Scientist: The target is a bacterial acyl-CoA thioesterase: MSFEELVPESSYIVRFSDCDPFGHLNNARYIDYFINAREDHLRDTYDMDLADYAKEGLGWVVSGHDIVYVRPANYNERIVIRSSLIAMDANRLWVEMTMLNAEGTQLKAMLWSRFTPIDVRTGRRCEHPDSFIDSFKRLVLPQAAPGESLQERASRLAKALKAAEPAA

The starting design is a 70-residue minibinder: GSYYDVYVYVSLLDGDGKPKTIPYEAPARASSKDAKRFSDETEEEFYNFFRDRADDDDMISIRIEFYEVD

Predicted structure:
């Protein structure tokens, strides 16, 4: 399993309408950029269309987000978003997403999102089918060390990216 | 469900990811239609408060939880 299959990525331009008056991506819009990017990665890398699952009666709701903001993304900046499935069980998915500068040398933000499967016909929580688990368990890539918080993980990645930055 | 208990926790962190302040929490009950808007607005208010106090290497941490009521 290649890194590109486990940690798909895509790039976006920070749009004017998403920024505050100081020209920085509004902090609440980071989550929207992240969630849209994860959907793009699911479609483009895994050929996974959420609408097809909805036809089969399976959907997902966000049950929570943890986000760490490290550096601002600027209006008209090209940013890169990476995503990975960091854990999965019958009742939940955990996804890590990172926003980087175009060069991949600066961490802008890191997001952990939790998703709960629902039966779209009833709106009630359900479990992931065994076939779904079997199909996707090999994509699980724990990013954090055991016991490492999102905040510690974000600090560690930010430092690692800075140390790897070529001297200008 | 039709309603969620929404929890927003906001902290200012140093560059090692350690809290510099006691986390703020802003619990509320919102309809499923309103829950994201409430969390976005609450996040923006507290983010702006901490952004002006942050040093260059500081980070801002926000945790949002949605618990279905019922």
């Amino acid at each position: 399993m290649s890194f590109e299959e486990l940690v798909p990525e895509s790039s976006y331009i920070v749009r004017f309408s998403d920024c505050d008056p100081f020209g920085h991506l509004n902090n609440a819009r980071y989550i929207d950029y992240f969630i849209n990017a994860r959907e793009d990665h699911l479609r483009d890398t895994y050929d996974m269309d959420l609408a097809d699952y909805a036809k089969e009666g399976l959907g997902w709701v966000v049950s929570g987000h943890d986000i760490v903001y490290v550096r601002p993304a600027n209006y008209n900046e090209r940013i890169v978003i990476r995503s990975s499935l960091i854990a999965m069980d019958a009742n939940r998915l955990w996804v890590e997403m990172t926003m980087l500068n175009a060069e991949g040398t600066q961490l802008k933000a890191m997001l952990w999102s939790r998703f709960t499967p629902i039966d779209v016909r009833t709106g009630r929580r359900c479990e992931h089918p065994d076939s779904f688990i079997d199909s996707f368990k090999r994509l699980v890539l724990p990013q954090a060390a055991p016991g490492e918080s999102l905040q510690e993980r974000a600090s560690r990645l930010a430092k690692a990216l800075k140390a790897a930055e070529p001297a200008a | 469900g039709s309603y969620y208990d929404v929890y927003v926790y906001v902290s200012l962190l140093d560059g090692d990811g350690k809290p510099k302040t006691i986390p703020y929490e802003a619990p509320a009950r919102a309809s499923s239609k309103d829950a994201k808007r409430f969390s976005d607005e609450t996040e923006e208010e507290f983010y702006n408060f901490f952004r002006d106090r942050a040093d260059d290497d500081d980070m801002i941490s926000i945790r949002i939880e949605f618990y279905e009521v019922d």

Where do they meet?

Colleague: The binder's third strand pairs with the target strand running from Val62 to Tyr69. Its helix lies against target Asn26 to Asp32, and a loop reaches the target helix bearing Gln151, Ser155 and Lys159. All structures and binding outcomes here are computed, not measured.

Scientist: Take I62V+R63H, on the third strand. Ile62 pairs with target Ile67 and touches Tyr69; Arg63 forms a salt bridge with target Asp66, close to Arg114.

Colleague: The pair is predicted to be very helpful and becomes the incumbent, the best design so far. Val62 keeps the pairing and packs against both Ile67 and Tyr69, while His63 hydrogen-bonds to Asp66. Binder Glu65 gains a salt bridge with target Arg114. Less repulsion from that arginine may contribute, but neither mutation is isolated.

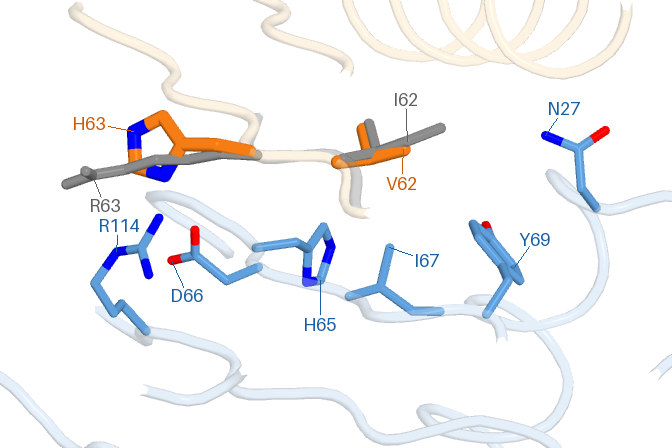
I62V+R63H near target Asp66, Ile67, Tyr69 and Arg114, with old side chains gray, new ones orange and target residues blue. In every panel, a dashed line is a polar contact in that particular model; the text counts only contacts that most of the models share.

Scientist: What about G15S+G17A, in the loop? Gly15's backbone hydrogen-bonds to target Ser155, and Gly17 only grazes Gln151 and Ser155.

Colleague: This is computed to be favorable, and both carry forward. Ser15 retains the bond, and Ala17 rests on target Gln151 and Glu152. Replacing glycines may also stiffen the loop.

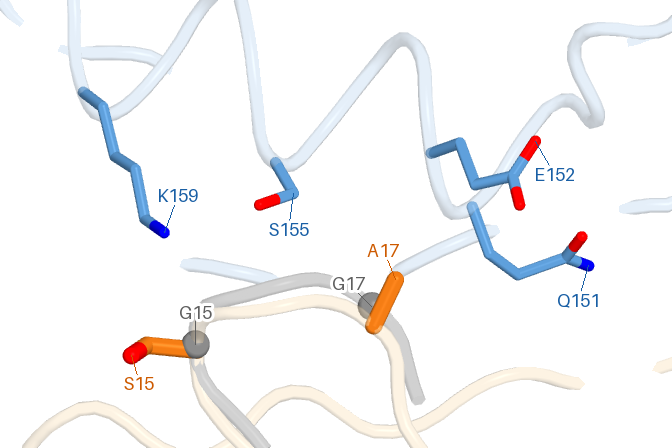
G15S+G17A beside target Gln151, Glu152 and Ser155.

Scientist: Y47F+R51W, on the helix? Tyr47 lies against target Asn27 and Tyr69, which Arg51 just brushes.

Colleague: The combination is predicted to be very harmful, with no reliable binding arrangement. The missing hydroxyl or the added bulk could be responsible.

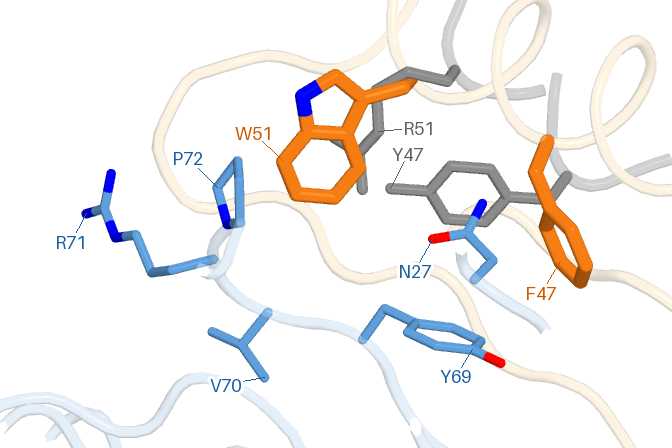
Y47F+R51W near target Asn27, Tyr69 and Arg71.

Scientist: Y47V+F66W changes Tyr47 together with Phe66, which pairs with target Ser63 and contacts Val62 and Ser63.

Colleague: That is computed to be strongly unfavorable. Val47 still reaches the same target residues, but Trp66 has no lasting contact, and binder Lys36 loses its salt bridge to target Asp32. Tryptophan may be too large at the strand's end.

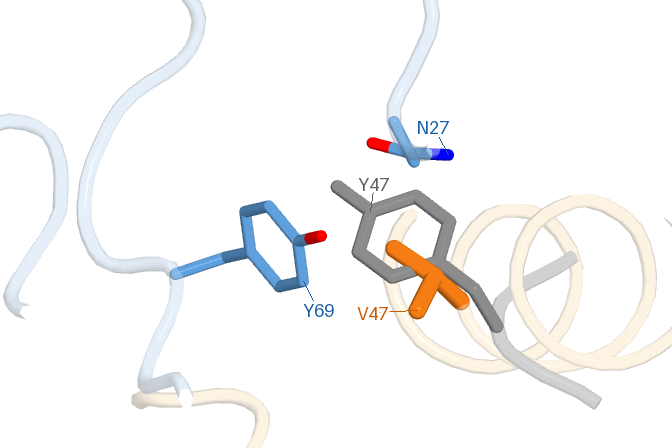
Y47V beside target Asn27 and Tyr69.

Scientist: And S15D, where serine's backbone bonds to target Ser155?

Colleague: It is predicted to be very harmful, leaving the binder's placement uncertain. Target Lys159 is nearby, yet the extra negative charge brings no benefit. Perhaps it disturbs the loop beside binder Asp16.

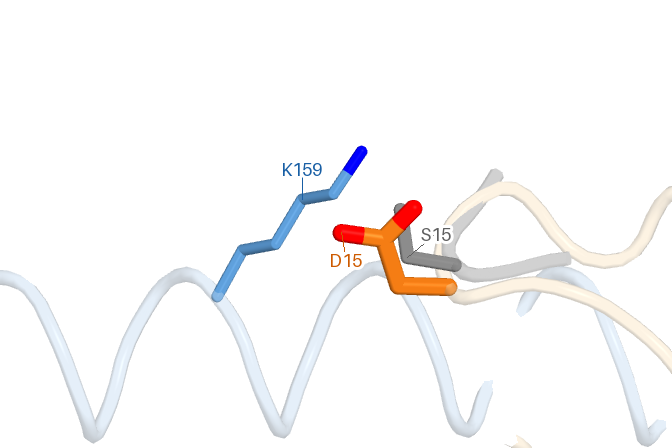
S15D near target Lys159.

Scientist: Consider L13K+E43D+D57Y+I60T. On the target, Leu13 touches Gln151, Glu43 hydrogen-bonds to Tyr69, Asp57 forms salt bridges with Arg71 and Lys162, and Ile60 pairs with Tyr69.

Colleague: Together they are computed to be highly unfavorable. No dependable complex emerges, and with so many contacts altered, the cause cannot be singled out.

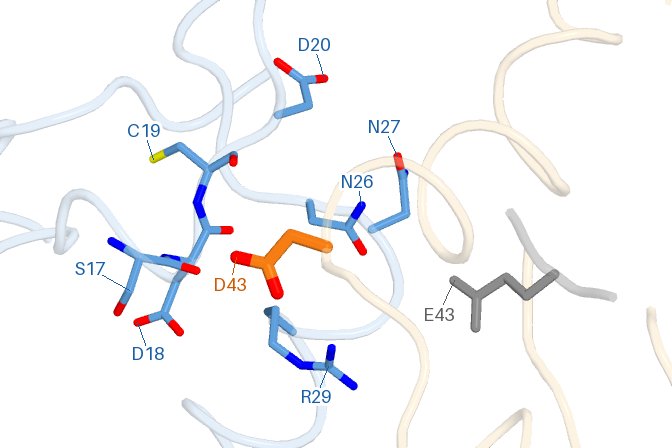
E43D laid onto the earlier design's pose, near target Asn26, Asn27 and Arg29.

Scientist: How does Y47W fare, replacing the ring against target Asn27 and Tyr69?

Colleague: It is predicted to be harmful. Trp47 makes no stable contact, and the helix loses interactions with target Ala28, Asp32 and Tyr69. The larger ring probably shifts the helix.

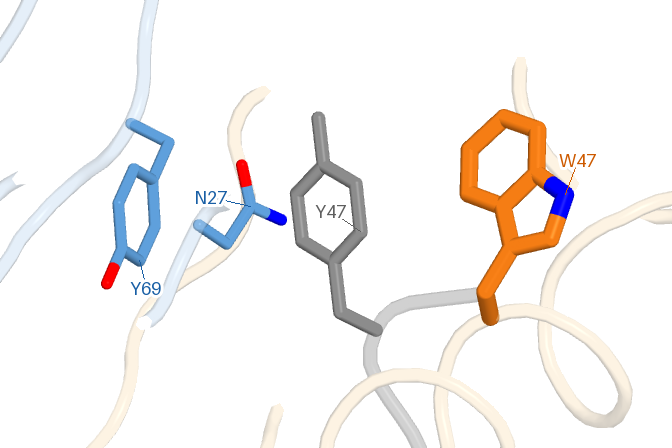
Y47W near target Asn27 and Tyr69.

Scientist: Now K36W+M59T+I60W+S61T. Lys36 bridges to target Asp32, Met59 covers target Val68, Val70 and Ser155, Ile60 pairs with Tyr69, and Ser61 bonds to Gln151.

Colleague: The set is computed to be very unfavorable, without a credible docking position. Changing three consecutive strand residues may upset the pairing, though losing the salt bridge could matter too.

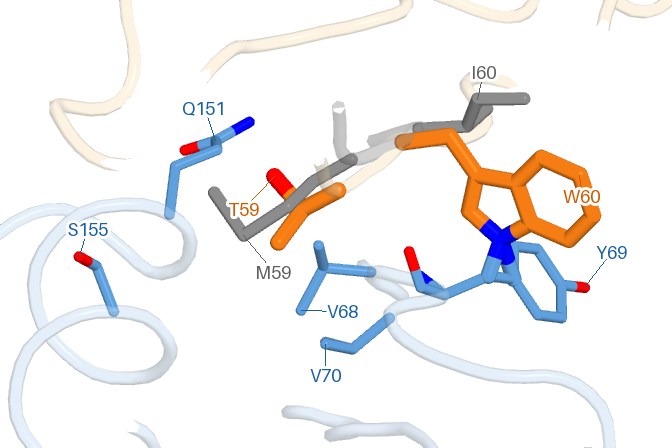
M59T and I60W near target Val68, Tyr69 and Val70.

Scientist: V62L? The binder's valine pairs with target Ile67 and nestles against Ile67 and Tyr69.

Colleague: Leucine is predicted to be harmful. It keeps those contacts, so they don't explain the result. Valine's stronger preference for strands might.

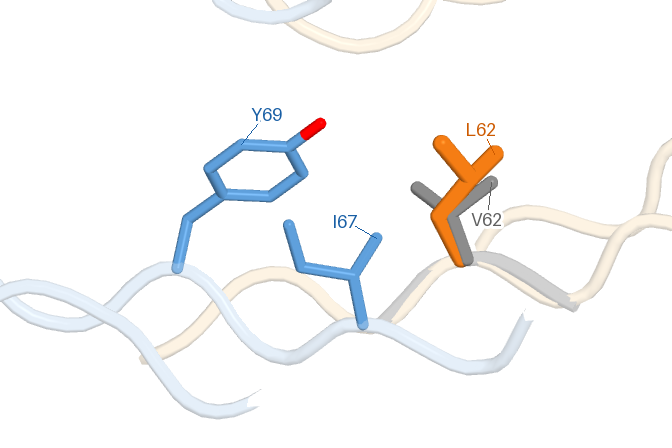
V62L beside target Ile67 and Tyr69.

Scientist: Y47L+M59H replaces the tyrosine on target Asn27 and Tyr69, and the methionine over Val68, Val70 and Ser155.

Colleague: This design is computed to be strongly unfavorable and has no trustworthy placement. Polar histidine may suit the valines poorly, but the aromatic ring at 47 is gone as well.

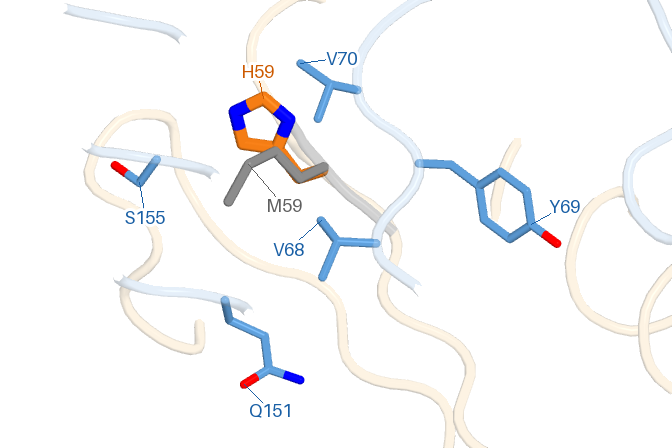
M59H laid onto the earlier design's pose, near target Val68, Val70 and Ser155.

Scientist: What of E43L, on the helix? Glu43 touches and hydrogen-bonds to target Tyr69.

Colleague: The mutation is predicted to be helpful and joins the incumbent. Leu43 gives up that bond and packs against target Asn27. Burying a compact nonpolar group here probably costs less than burying a charge.

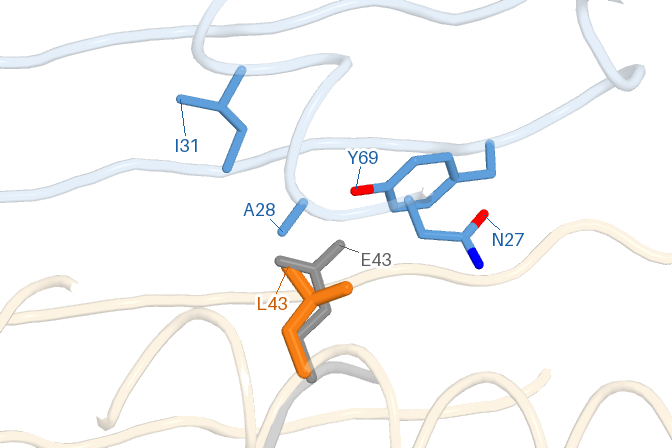
E43L among target Asn27, Ala28, Ile31 and Tyr69.

Scientist: Then Y9V+S31L+E44N+F66Y. Binder Tyr9 and Ser31 have no regular target contact, Glu44 hydrogen-bonds to target Asn27, and Phe66 sits on target Val62 and Ser63.

Colleague: The group is computed to be favorable, so all four stay. Asn44 bonds to target Asn26 and the Ala28 backbone, and binder Leu43 now reaches Ala28 too. Tyr66 preserves phenylalanine's contacts, while Val9 and Leu31 remain off the interface. The helix may sit better, though the credit cannot be divided.

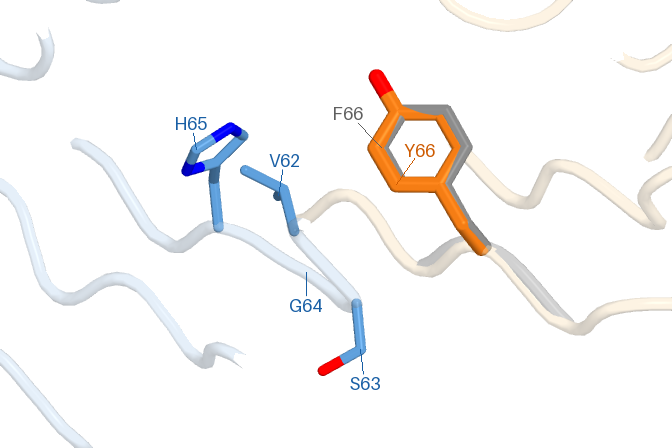
F66Y beside target Val62, Ser63 and His65.

Scientist: S61T+I64Q? Ser61 bonds to target Gln151. Ile64 pairs with and packs against target His65, and its backbone bonds to Arg114.

Colleague: They are predicted to be very harmful, with no convincing bound arrangement. Glutamine may weaken the nonpolar packing, or threonine may crowd position 61.

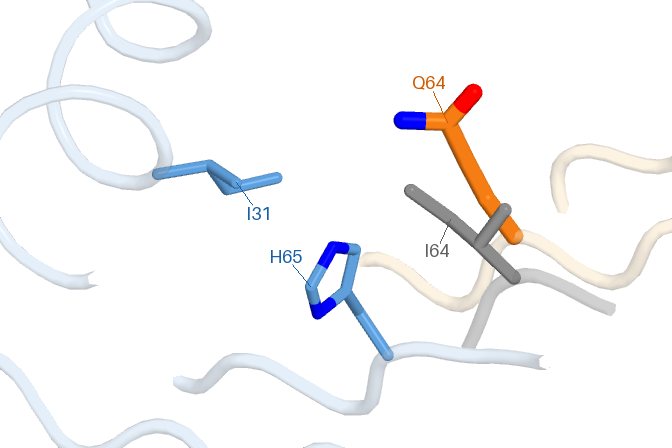
I64Q near target Ile31 and His65.

Scientist: I22E+S32A changes binder loop and helix residues that have no sustained target contact.

Colleague: That is computed to be unfavorable. Neither new residue engages the target, yet binder Tyr47 loses its packing and Asn44 its bond to target Asn26. The effect is presumably indirect, through the helix's position.

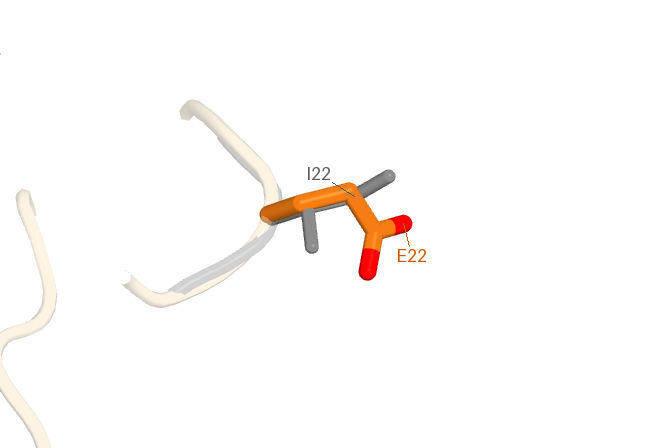
I22E, with no target residue close enough to draw.

Scientist: Take K36G+S61R+E65R+Y66N. Lys36 and Glu65 form salt bridges with target Asp32 and Arg114, Ser61 bonds to Gln151, and Tyr66 rests on target Val62 and Ser63.

Colleague: The result is predicted to be very harmful. Arg61 gains a salt bridge to target Asp66, but both earlier bridges vanish, and Asn66 no longer reaches target Val62. Those losses plausibly outweigh the gain.

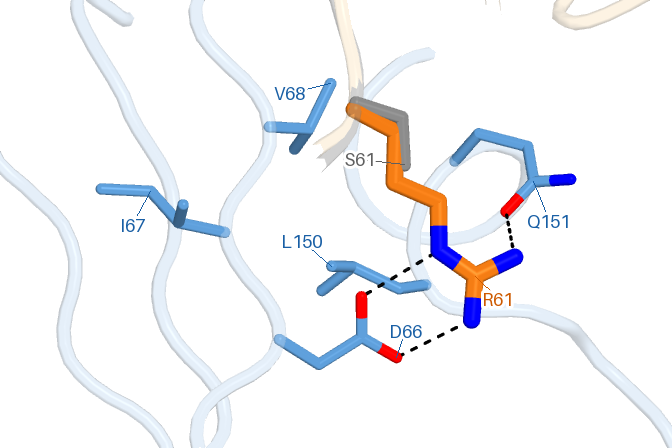
S61R near target Asp66, Val68 and Gln151.

Scientist: And V62L on the present incumbent, where valine still contacts target Ile67 and Tyr69?

Colleague: Again it is computed to be unfavorable. Leu62 keeps the backbone pairing but this time loses the packing on both residues. Both results suggest valine's shape suits this strand better.

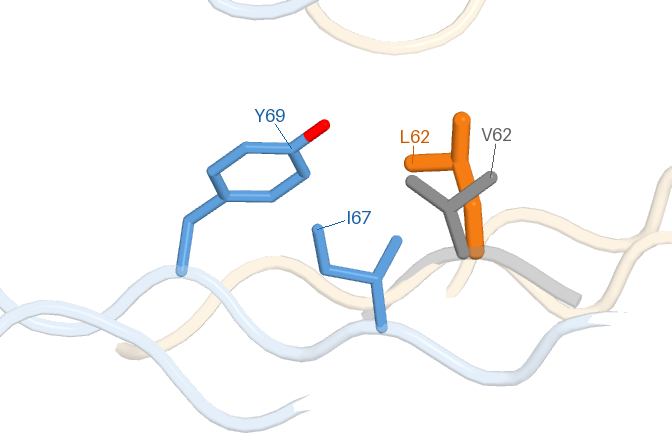
V62L near target Ile67 and Tyr69.

Scientist: L43Y? The leucine lies against target Asn27 and Ala28.

Colleague: Tyrosine is predicted to be harmful. It adds packing and a hydrogen bond with target Tyr69, but binder Lys36, Asp40 and Asn44 each lose an interaction. Its bulk may displace the helix.

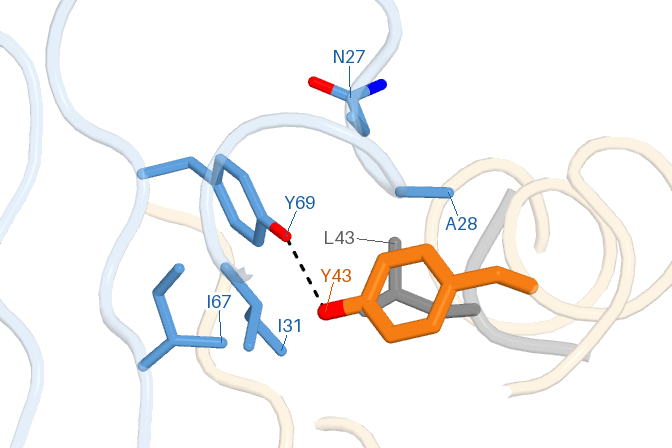
L43Y among target Asn27, Ala28 and Tyr69.

Scientist: What about K36Y+D40M+L43H+M59I? Lys36 bridges to target Asp32, Asp40 touches Ala28, Leu43 meets Asn27 and Ala28, and Met59 covers Val68, Val70 and Ser155.

Colleague: This is computed to be highly unfavorable. Met40 also reaches target Ile31, and His43 bonds to Asn27 and Tyr69. However, Tyr36 offers Asp32 only a hydrogen bond, and Ile59 misses Val70. The new contacts apparently fail to compensate.

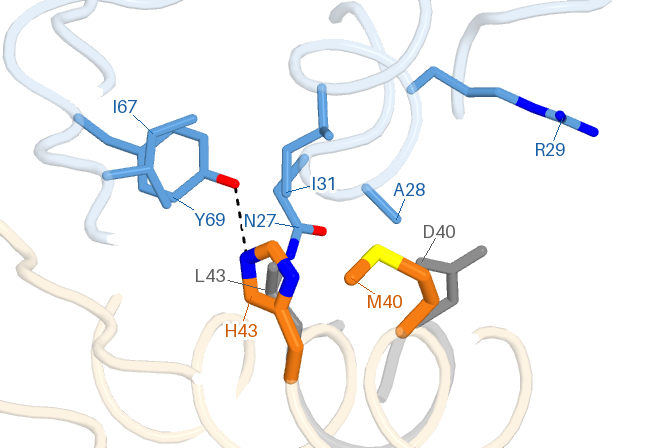
D40M and L43H near target Asn27, Ala28, Ile31 and Tyr69.

Scientist: And I22E alone, at that loop position away from the target?

Colleague: It is predicted to be harmless, with essentially no change, and the incumbent stays. Glu22 remains out of contact. The earlier loss with I22E+S32A therefore probably reflects S32A or the combination.

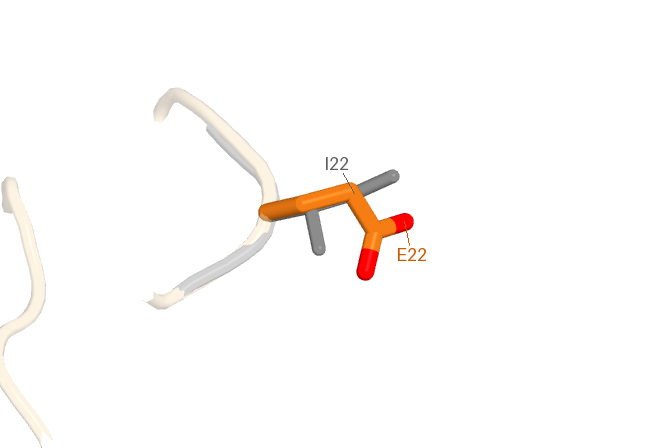
I22E on its own, with no target residue near enough to show.

Scientist: Which design is best overall?

Colleague: The one carrying Y9V+G15S+G17A+S31L+E43L+E44N+I62V+R63H+F66Y. Its interface is modelled with confidence, and it is predicted to bind far better than the start.

Its sequence is: GSYYDVYVVVSLLDSDAKPKTIPYEAPARALSKDAKRFSDETLNEFYNFFRDRADDDDMISVHIEYYEVD

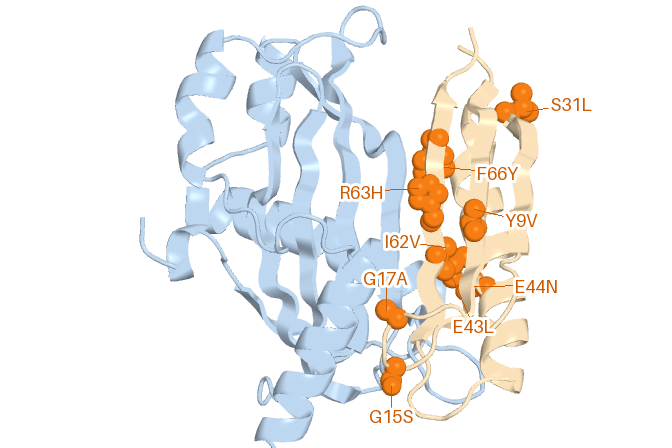
The final complex, with the target pale blue, the binder pale orange and side chains that differ from the start as orange spheres.

Scientist: So what does this target want from a binder?

Colleague: The predictions favor a strand pairing through binder positions 60, 62, 64 and 66, with valine at 62 and phenylalanine or tyrosine at 66. Along it, the best design has Met59 over the target's valines, a small Ser61 bonded to Gln151, His63 at Asp66 and Glu65 opposite Arg114, though none of these is tested singly.

On the helix, they favor leucine at 43 and tyrosine at 47, supported by Asn44 at target Asn26 and Lys36 at target Asp32. In the loop, small uncharged residues at 15 and 17 suit the target helix, with binder Asp16 facing Lys159.

They disfavor aspartate at 15, tyrosine at 43, tryptophan at 47 and leucine at 62. An added hydrogen bond or salt bridge is not expected to help when it costs established contacts elsewhere.